Reading the interface of a minibinder against Maeo_0637

The target is the UPF0146 protein Maeo_0637 from Methanococcaceae, possibly one domain of it: MDYVCDYIIKNYYHVKNENDKKNSESFKIIEIGVGYYFNIAKSLNNHENLNLIVIDANNDAVEKAKKEGLNAFVDDIFNPKLDIYKDADLIYSIRPPRDLQPFILNICKKYGISLLIKPLYGETPINDLKLINYKGNALYCFNPY

The starting design is a 63-residue minibinder: GATPEELREWERLAAEMKRIAEERGDPMMLYLASKYAFDVEQPGDVAEDLEFLRIQFEGLVAQ

Predicted complex (target, then binder):
Amino acid sequence: MDYVCDYIIKNYYHVKNENDKKNSESFKIIEIGVGYYFNIAKSLNNHENLNLIVIDANNDAVEKAKKEGLNAFVDDIFNPKLDIYKDADLIYSIRPPRDLQPFILNICKKYGISLLIKPLYGETPINDLKLINYKGNALYCFNPY
Amino acid sequence: GATPEELREWERLAAEMKRIAEERGDPMMLYLASKYAFDVEQPGDVAEDLEFLRIQFEGLVAQ
Repeated sequence: MDYVCDYIIKNYYHVKNENDKKNSESFKIIEIGVGYYFNIAKSLNNHENLNLIVIDANNDAVEKAKKEGLNAFVDDIFNPKLDIYKDADLIYSIRPPRDLQPFILNICKKYGISLLIKPLYGETPINDLKLINYKGNALYCFNPY
Repeated sequence: GATPEELREWERLAAEMKRIAEERGDPMMLYLASKYAFDVEQPGDVAEDLEFLRIQFEGLVAQ
């Protein structure tokens, strides 16, 4: 299992299930900037009670994500228009361009959503993201509470 | 770490992405090429980043 998938399952998905054992609400998770790299999303999409949505500004990438069985939508995070973010439990992004990261963070701050970013090797976090090391891998996180 | 072959492939992909972006007049591809170009002085995890970028680039070229 990819380290990002493992981290999400152990630190967000299982934590919510433990806290909400009597409520059958699904865990809502959104990947921003999926592009053509579907490995993480497909692995997460195999989990029971995990409601995954993937987002990209590129319509061709979204259409290909749909063909891979993903619930995919077009949105430009530099100017987001969809109303699907507000009730997400987690937003994550895999190696997003650095200039996109503040806009992802703004969505998370606006709606009180946890954020997880897997950066490119050798990056440093933007302001308000905390660098963590998970099994030798750098991750950036934001926790609204 | 990154092998000499992996570093050469990285440089080839970045240059090819830029060339195709200029040929197509596609500012988003040019933006992505410039943001995914990086200095691989530290050999550790370049192979995973390279595979990620290869997949993204191949998808963009094929659209």

The site consists mostly of target loops. The binder's third helix lays Phe52 against target Tyr37, Ile94 and Arg95, while its Glu48 and Asp49 form salt bridges with that arginine. The far end of this helix meets target Gly35 and Tyr36, and the second helix reaches target Pro97, Asp99 and Leu120.

Every structure and outcome here is computed, and none is measured. Each variant is made from the best design so far, called the reference, and compared with it. Changes are always to the binder, and target residues are marked as such.

Is the target predicted to be bound less tightly after Asp49Leu + Gln56Lys + Gln63Leu? Asp49 pairs with target Arg95 and hydrogen-bonds to the backbone of target Tyr121. Gln56 bonds to the backbone of target Tyr36, and Gln63 to target Tyr36 and Asn58.

Result: Yes, far less tightly in the prediction, with no reliable pose. Losing so many polar contacts probably matters, but no single change can be blamed.

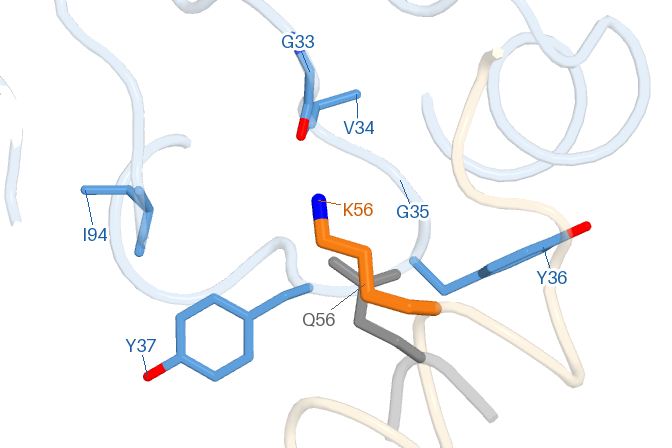
Gln56Lys, laid onto the earlier design's pose near target Gly35, Tyr36 and Tyr37, with the old side chain gray, the new one orange and target residues blue. Only one of the repeated predictions is pictured each time, with dashes for its possible hydrogen bonds; some don't hold up in repeat predictions, and the text doesn't count them.

How does Gln63Asn alter the way the binder recognises the target? The terminal Gln63 hydrogen-bonds to target Tyr36 and Asn58 and rests against target Asp60.

Result: Predicted recognition worsens, and the binder's placement becomes uncertain. Asparagine keeps the amide but is one carbon shorter, so reach may matter here.

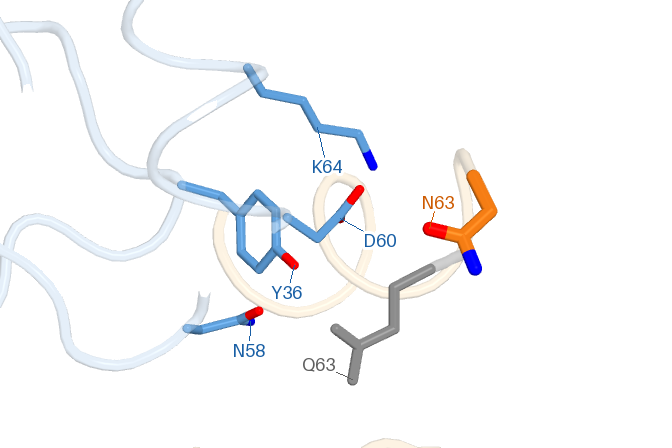
Gln63Asn beside target Tyr36, Asn58, Asp60 and Lys64.

Can you tell whether Ile55Tyr + Gln56Val improves or worsens modelled binding? Ile55 lies against target Tyr36 and Tyr37, while Gln56 covers target Gly35 and bonds to the adjacent backbone.

Result: It greatly worsens predicted binding, leaving no trustworthy pose. Valine's side chain cannot hydrogen-bond, and tyrosine may crowd the target's rings; either could be responsible.

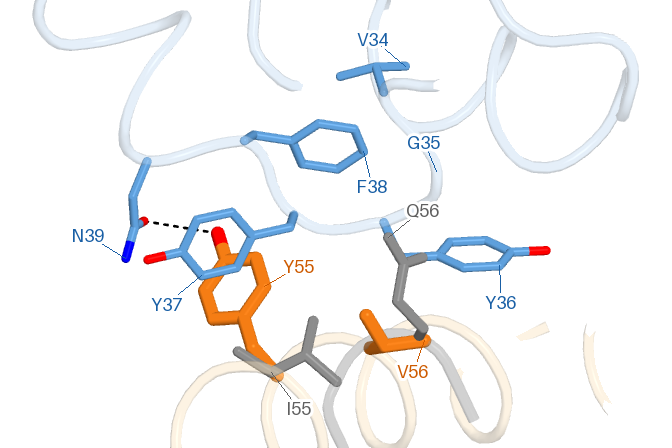
Ile55Tyr + Gln56Val along target residues Val34 to Asn39.

Is Tyr31Trp + Asp49Trp + Gln56Tyr expected to loosen the binder's hold? Tyr31, in the second helix, touches target Pro97 and hydrogen-bonds to target Asp99. Asp49 and Gln56 both bond to the target's backbone.

Result: Yes, the modelled hold is far weaker, and the binder cannot be placed with confidence. Large rings may not fit where smaller polar groups approach the backbone.

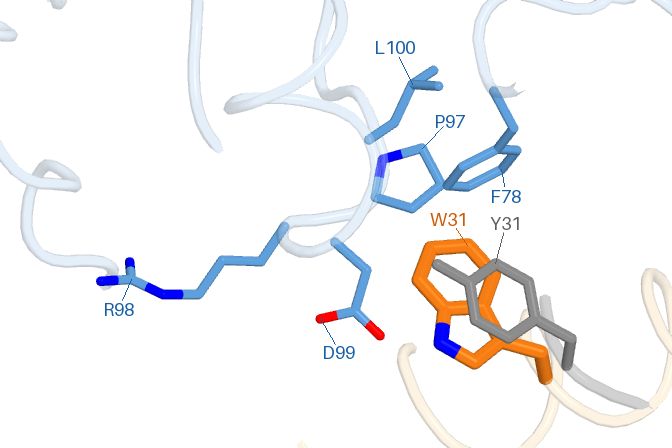
Tyr31Trp, laid onto the earlier design's pose near target Phe78, Pro97 and Asp99.

What does Gly59Asp do to recognition? Gly59, in the third helix, only grazes target Tyr36, Asp60 and Lys64.

Result: Computed recognition worsens sharply, with no dependable pose. Even a faint contact can mark a tight space: aspartate may lack room, or be repelled by target Asp60.

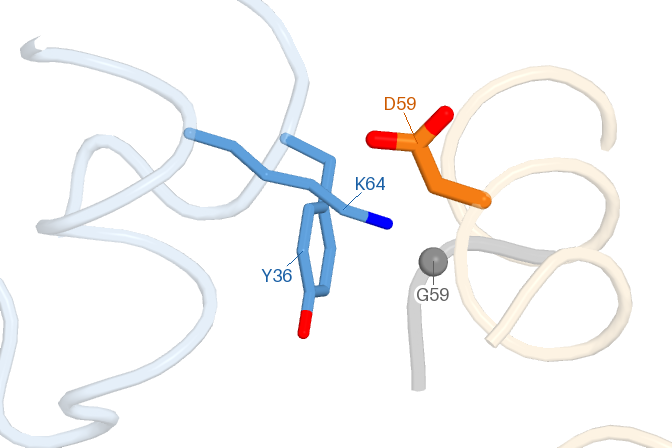
Gly59Asp with target Tyr36 and Lys64.

Does Ser34Ala + Asp49Tyr improve or worsen computed binding? Ser34, in the second helix, has no lasting target contact. Asp49 has its salt bridge to target Arg95, touches target Leu120 and bonds to the backbone of target Tyr121.

Result: It greatly improves predicted binding, and this variant becomes the reference. Tyr49 lies against target Arg95, Leu120 and Tyr121, while Ala34 stays out of contact. The backbone of binder Pro43 now bonds to target Tyr121, and Glu48 gains a salt bridge to target Lys118, though it also nears the like-charged target Asp2. Ile55 loses touch with target Tyr36. The ring's packing may help, or alanine may stabilise its helix; the two effects cannot be separated.

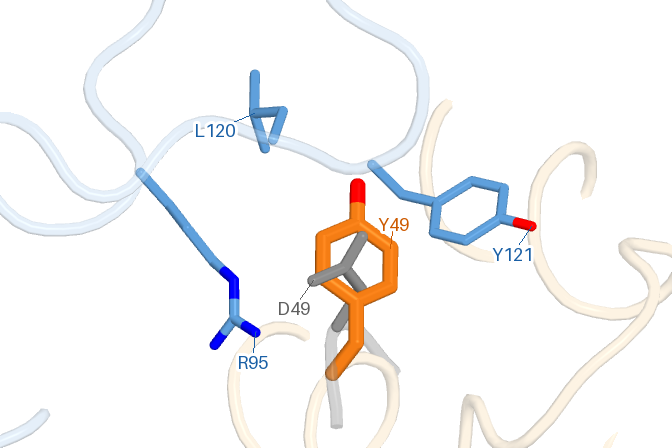
Asp49Tyr with target Arg95, Leu120 and Tyr121.

Is the target expected to be held less tightly after Asp39Leu? Asp39, in the second helix, just brushes target Tyr121.

Result: No, it is predicted to be held more tightly, and the change joins the reference. Leu39 settles against target Tyr121, although the hydrogen bond from binder Pro43 disappears. A nonpolar side chain probably suits the aromatic ring better than a carboxylate does.

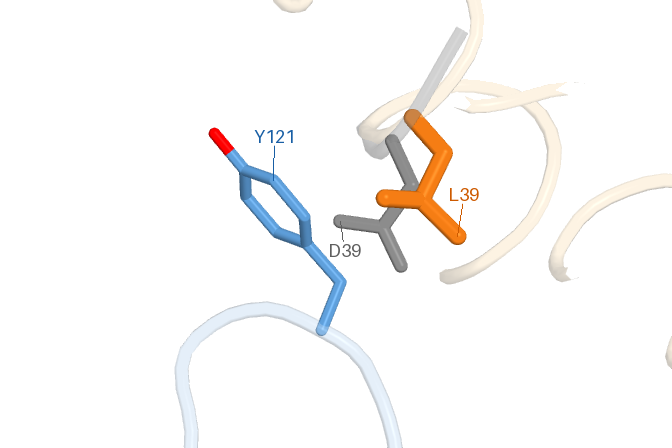
Asp39Leu beside target Tyr121.

How does Gln42Thr + Glu48Lys alter recognition? Gln42, in a binder loop, touches target Tyr121. Glu48 pairs with target Arg95 and Lys118, close to target Asp2.

Result: Modelled recognition becomes far worse, and no convincing pose emerges. Lysine facing positive charges is one possible cause, and the shorter reach of threonine is another.

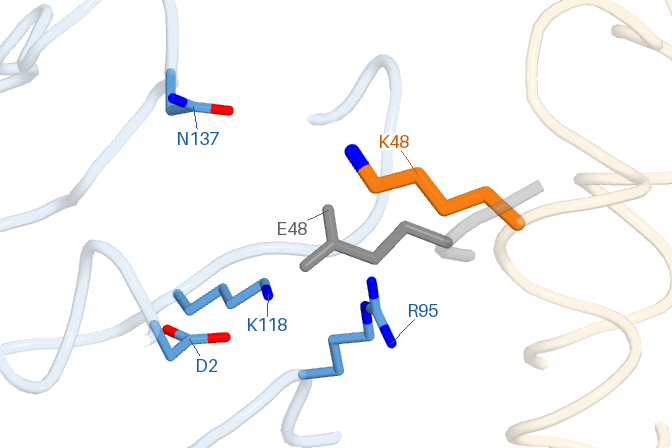
Glu48Lys among target Asp2, Arg95, Lys118 and Asn137.

Can you tell whether Glu48Lys + Tyr49Glu helps or harms modelled binding? Both original residues meet target Arg95, Glu48 through its charge and Tyr49 through packing that extends to target Leu120 and Tyr121.

Result: Neither; the prediction looks neutral, and the reference stays. Lys48 hardly reaches target Arg95, but Glu49 forms a salt bridge with it and keeps the tyrosine's packing partners. Binder Leu53 also gains contact with target Leu120. The acid at 49 may compensate for the one lost at 48.

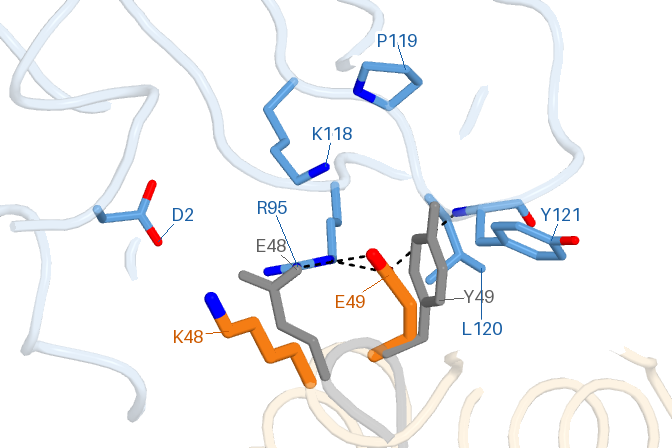
Glu48Lys + Tyr49Glu with target Arg95, Lys118, Leu120 and Tyr121.

Is predicted binding weaker after Lys35Arg + Leu39Arg + Glu48Asp? In the reference, Lys35 of the second helix leans on target Leu120, Leu39 covers target Tyr121, and Glu48 pairs with target Arg95 and Lys118.

Result: Yes, it is expected to be weaker. Asp48 keeps the salt bridges, and Arg35 adds a bond to the backbone of target Tyr121. However, Arg39 and Gln42 no longer rest on that tyrosine, which plausibly outweighs the gain.

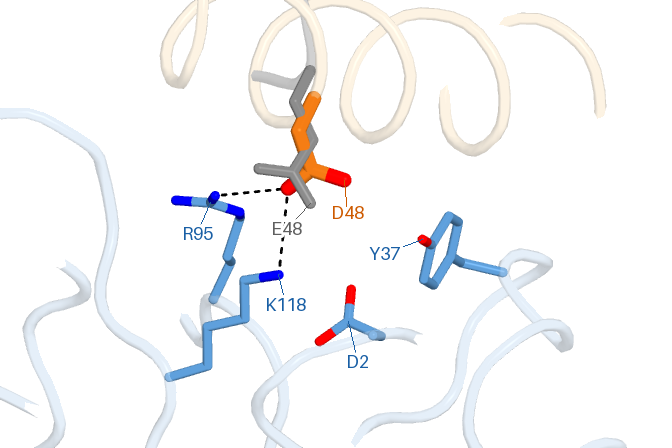
Glu48Asp with target Asp2, Tyr37, Arg95 and Lys118.

How does Lys35Glu alone affect recognition? The change reverses the charge of a side chain lying against target Leu120.

Result: Predicted recognition worsens. Glu35 makes no steady contact here, suggesting that lysine's longer hydrocarbon stretch supplies useful packing in this reference.

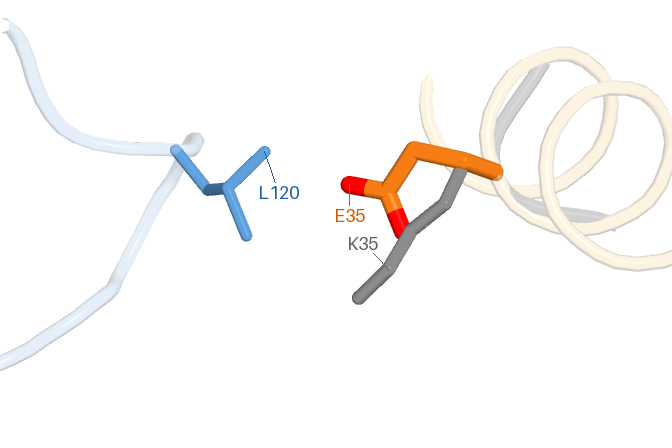
Lys35Glu beside target Leu120.

Does Tyr31Ala + Leu60Phe improve or worsen predicted binding? Tyr31 rests on target Pro97, and Leu60, late in the third helix, on target Tyr36.

Result: It worsens computed binding by a wide margin. Ala31 loses the proline contact. Phe60 still meets target Tyr36, but Gln56 loses a bond that it makes in the reference to the backbone of target Val34. Uncovering the proline and disturbing the glutamine could both contribute.

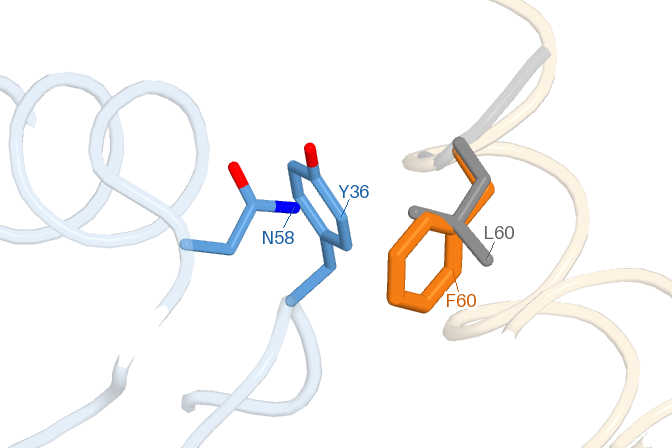
Leu60Phe with target Tyr36 and Asn58.

Is the target expected to be bound less tightly after Tyr31Leu + Gln56Gly + Leu60Phe? Tyr31 and Leu60 touch target Pro97 and Tyr36 respectively, while Gln56 bonds to the backbone of target Val34 and Tyr36.

Result: Yes, far less tightly in the prediction, which leaves the pose unresolved. Glycine removes the amide and tends to destabilise helices, making it a likely contributor, though the other changes may share the cost.

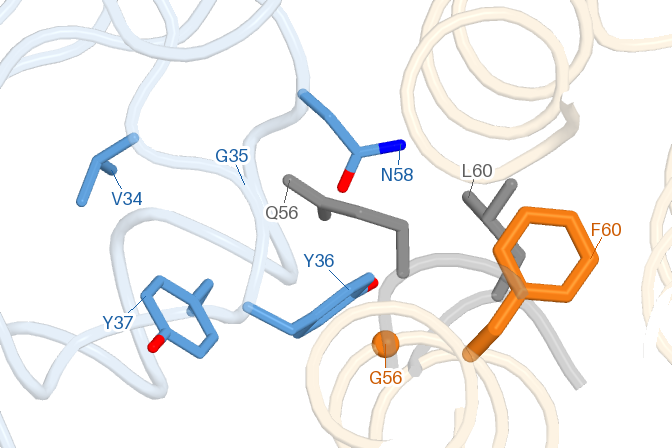
Gln56Gly + Leu60Phe near target Val34, Gly35, Tyr36 and Asn58.

What happens to recognition with Phe38Met + Leu60Val + Gln63Ile? Phe38, in the second helix, contacts target Tyr121, and Leu60 contacts target Tyr36. Gln63 bonds to target Asn58 and touches target Asp60.

Result: Predicted recognition is far poorer, and the arrangement is too uncertain to read. Isoleucine cannot replace the amide's hydrogen bond, and the other changes may thin the packing on the target's tyrosines.

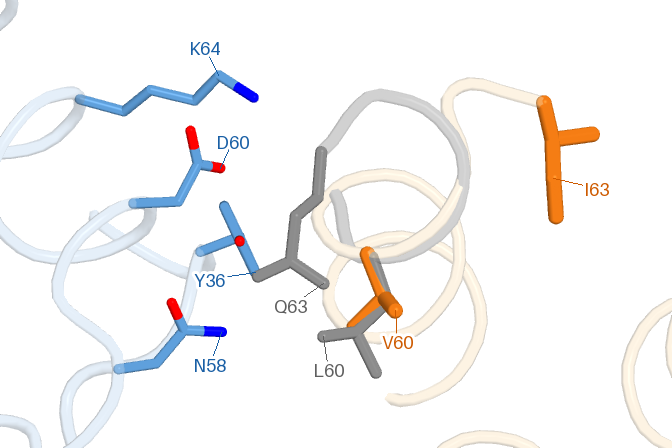
Leu60Val + Gln63Ile, laid onto the earlier design's pose near target Tyr36, Asn58, Asp60 and Lys64.

Can you tell whether Phe52Arg improves or worsens computed binding? Phe52 sits in the middle of the interface against target Tyr37, Ile94 and Arg95.

Result: It severely worsens predicted binding, with no credible pose. The likely reason is that arginine gives up aromatic packing and brings a positive charge beside target Arg95.

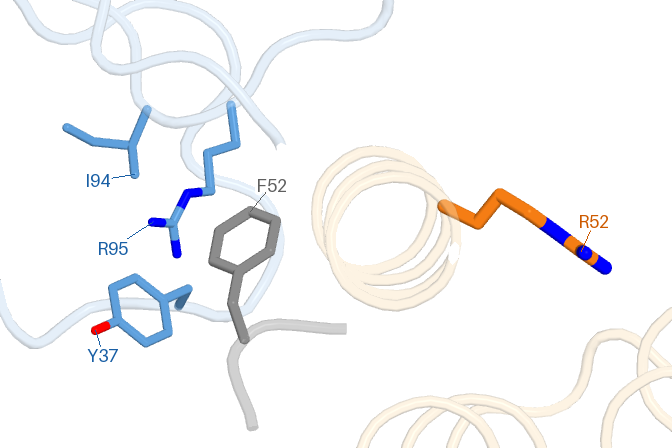
Phe52Arg, laid onto the earlier design's pose near target Tyr37, Ile94 and Arg95.

Is the target predicted to be held less tightly after Glu41Ala? Glu41 belongs to the second helix and has no persistent target contact.

Result: No, about equally tightly in the prediction, and the change is not kept. Ala41 also stays clear of the target, which probably explains the indifference.

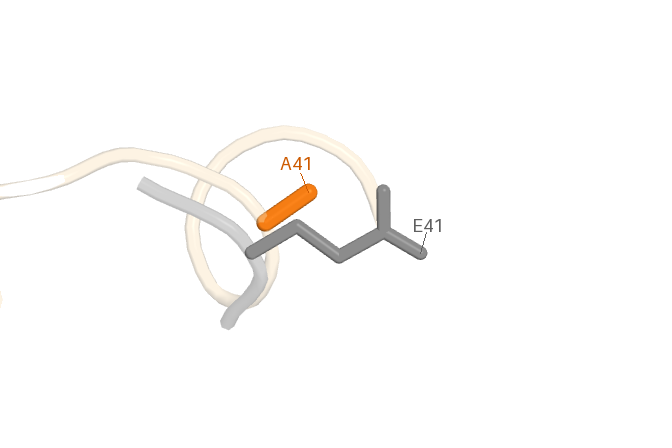
Glu41Ala, with no target residue close enough to be drawn.

How does Tyr36Phe in the binder alter recognition? This second-helix tyrosine contacts target Arg95, Pro97 and Leu120 in the starting design, but has no steady target partner in the reference.

Result: Modelled recognition is essentially unchanged, and the reference stands. Phe36 is likewise out of contact, so the hydroxyl appears dispensable here.

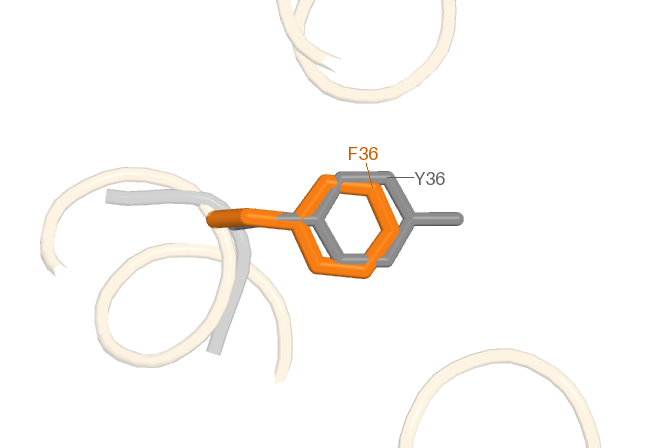
Binder Tyr36Phe, with no target residue near enough to show.

Does Trp10Arg + Lys35Glu + Tyr49Asp help or harm modelled binding? Trp10, in the first helix, has no steady target contact. Lys35 touches target Leu120, and Tyr49 lies against target Arg95, Leu120 and Tyr121.

Result: It improves predicted binding, and this variant becomes the reference. Asp49 regains its salt bridge to target Arg95 and its bond to the backbone of target Tyr121, while touching target Leu120 and Tyr121. Glu35 now keeps contact with target Leu120, joined by binder Leu53. The backbone of binder Gly44 bonds to target Tyr121, and Glu48 loses its pairing with target Lys118. The restored polar contacts may explain the gain, but no change is isolated, and contacts reveal nothing about Arg10. Notice that Lys35Glu, unfavourable alone, is accommodated in this company.

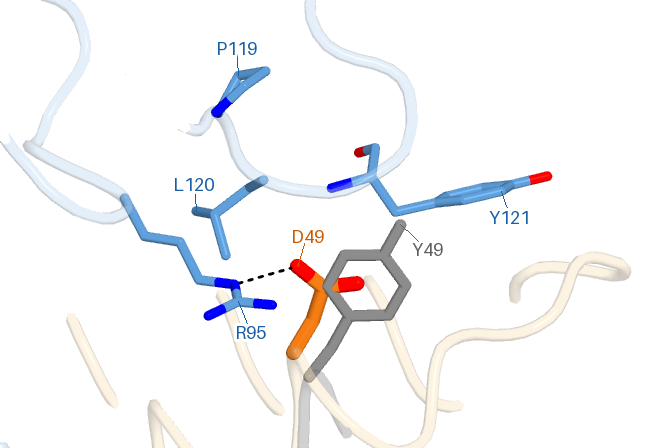
Tyr49Asp with target Arg95, Pro119, Leu120 and Tyr121.

The best design overall carries Trp10Arg + Ser34Ala + Lys35Glu + Asp39Leu, with position 49 back to aspartate. It has a confidently modelled interface and is predicted to bind far better than the start.

Its sequence is: GATPEELRERERLAAEMKRIAEERGDPMMLYLAAEYAFLVEQPGDVAEDLEFLRIQFEGLVAQ

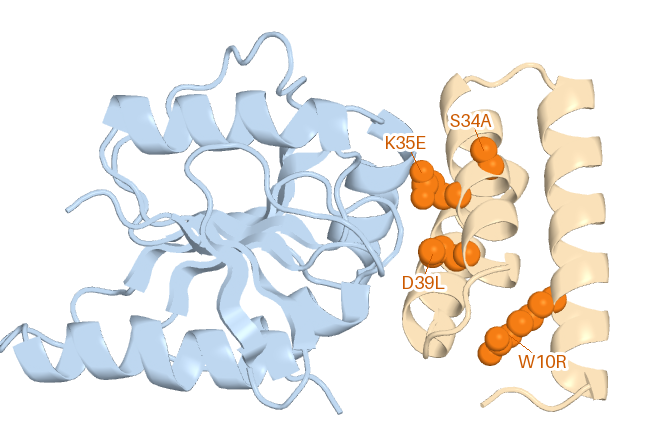
The final complex, with the target pale blue, the binder pale orange and side chains that differ from the start as orange spheres.

The predictions favor an interface carried by the binder's third helix. At its centre they favor aromatic Phe52 against target Tyr37, Ile94 and Arg95, with an acid at 48 or 49 to pair with the arginine. Position 49 accommodates aspartate, glutamate or tyrosine in the combinations tried. Further along, they favor tiny Gly59 and the full reach of Gln63 toward target Asn58. Gln56, bonding to the target backbone, and Leu60, on target Tyr36, also look worth keeping, as does Tyr31 on target Pro97, although these are only tested alongside other changes.

Around target Leu120 and Tyr121, the predictions favor close packing, most clearly from nonpolar Leu39. They disfavor arginine at 52, aspartate at 59, a shorter amide at 63, and combinations that remove Gln56 or uncover target Tyr121.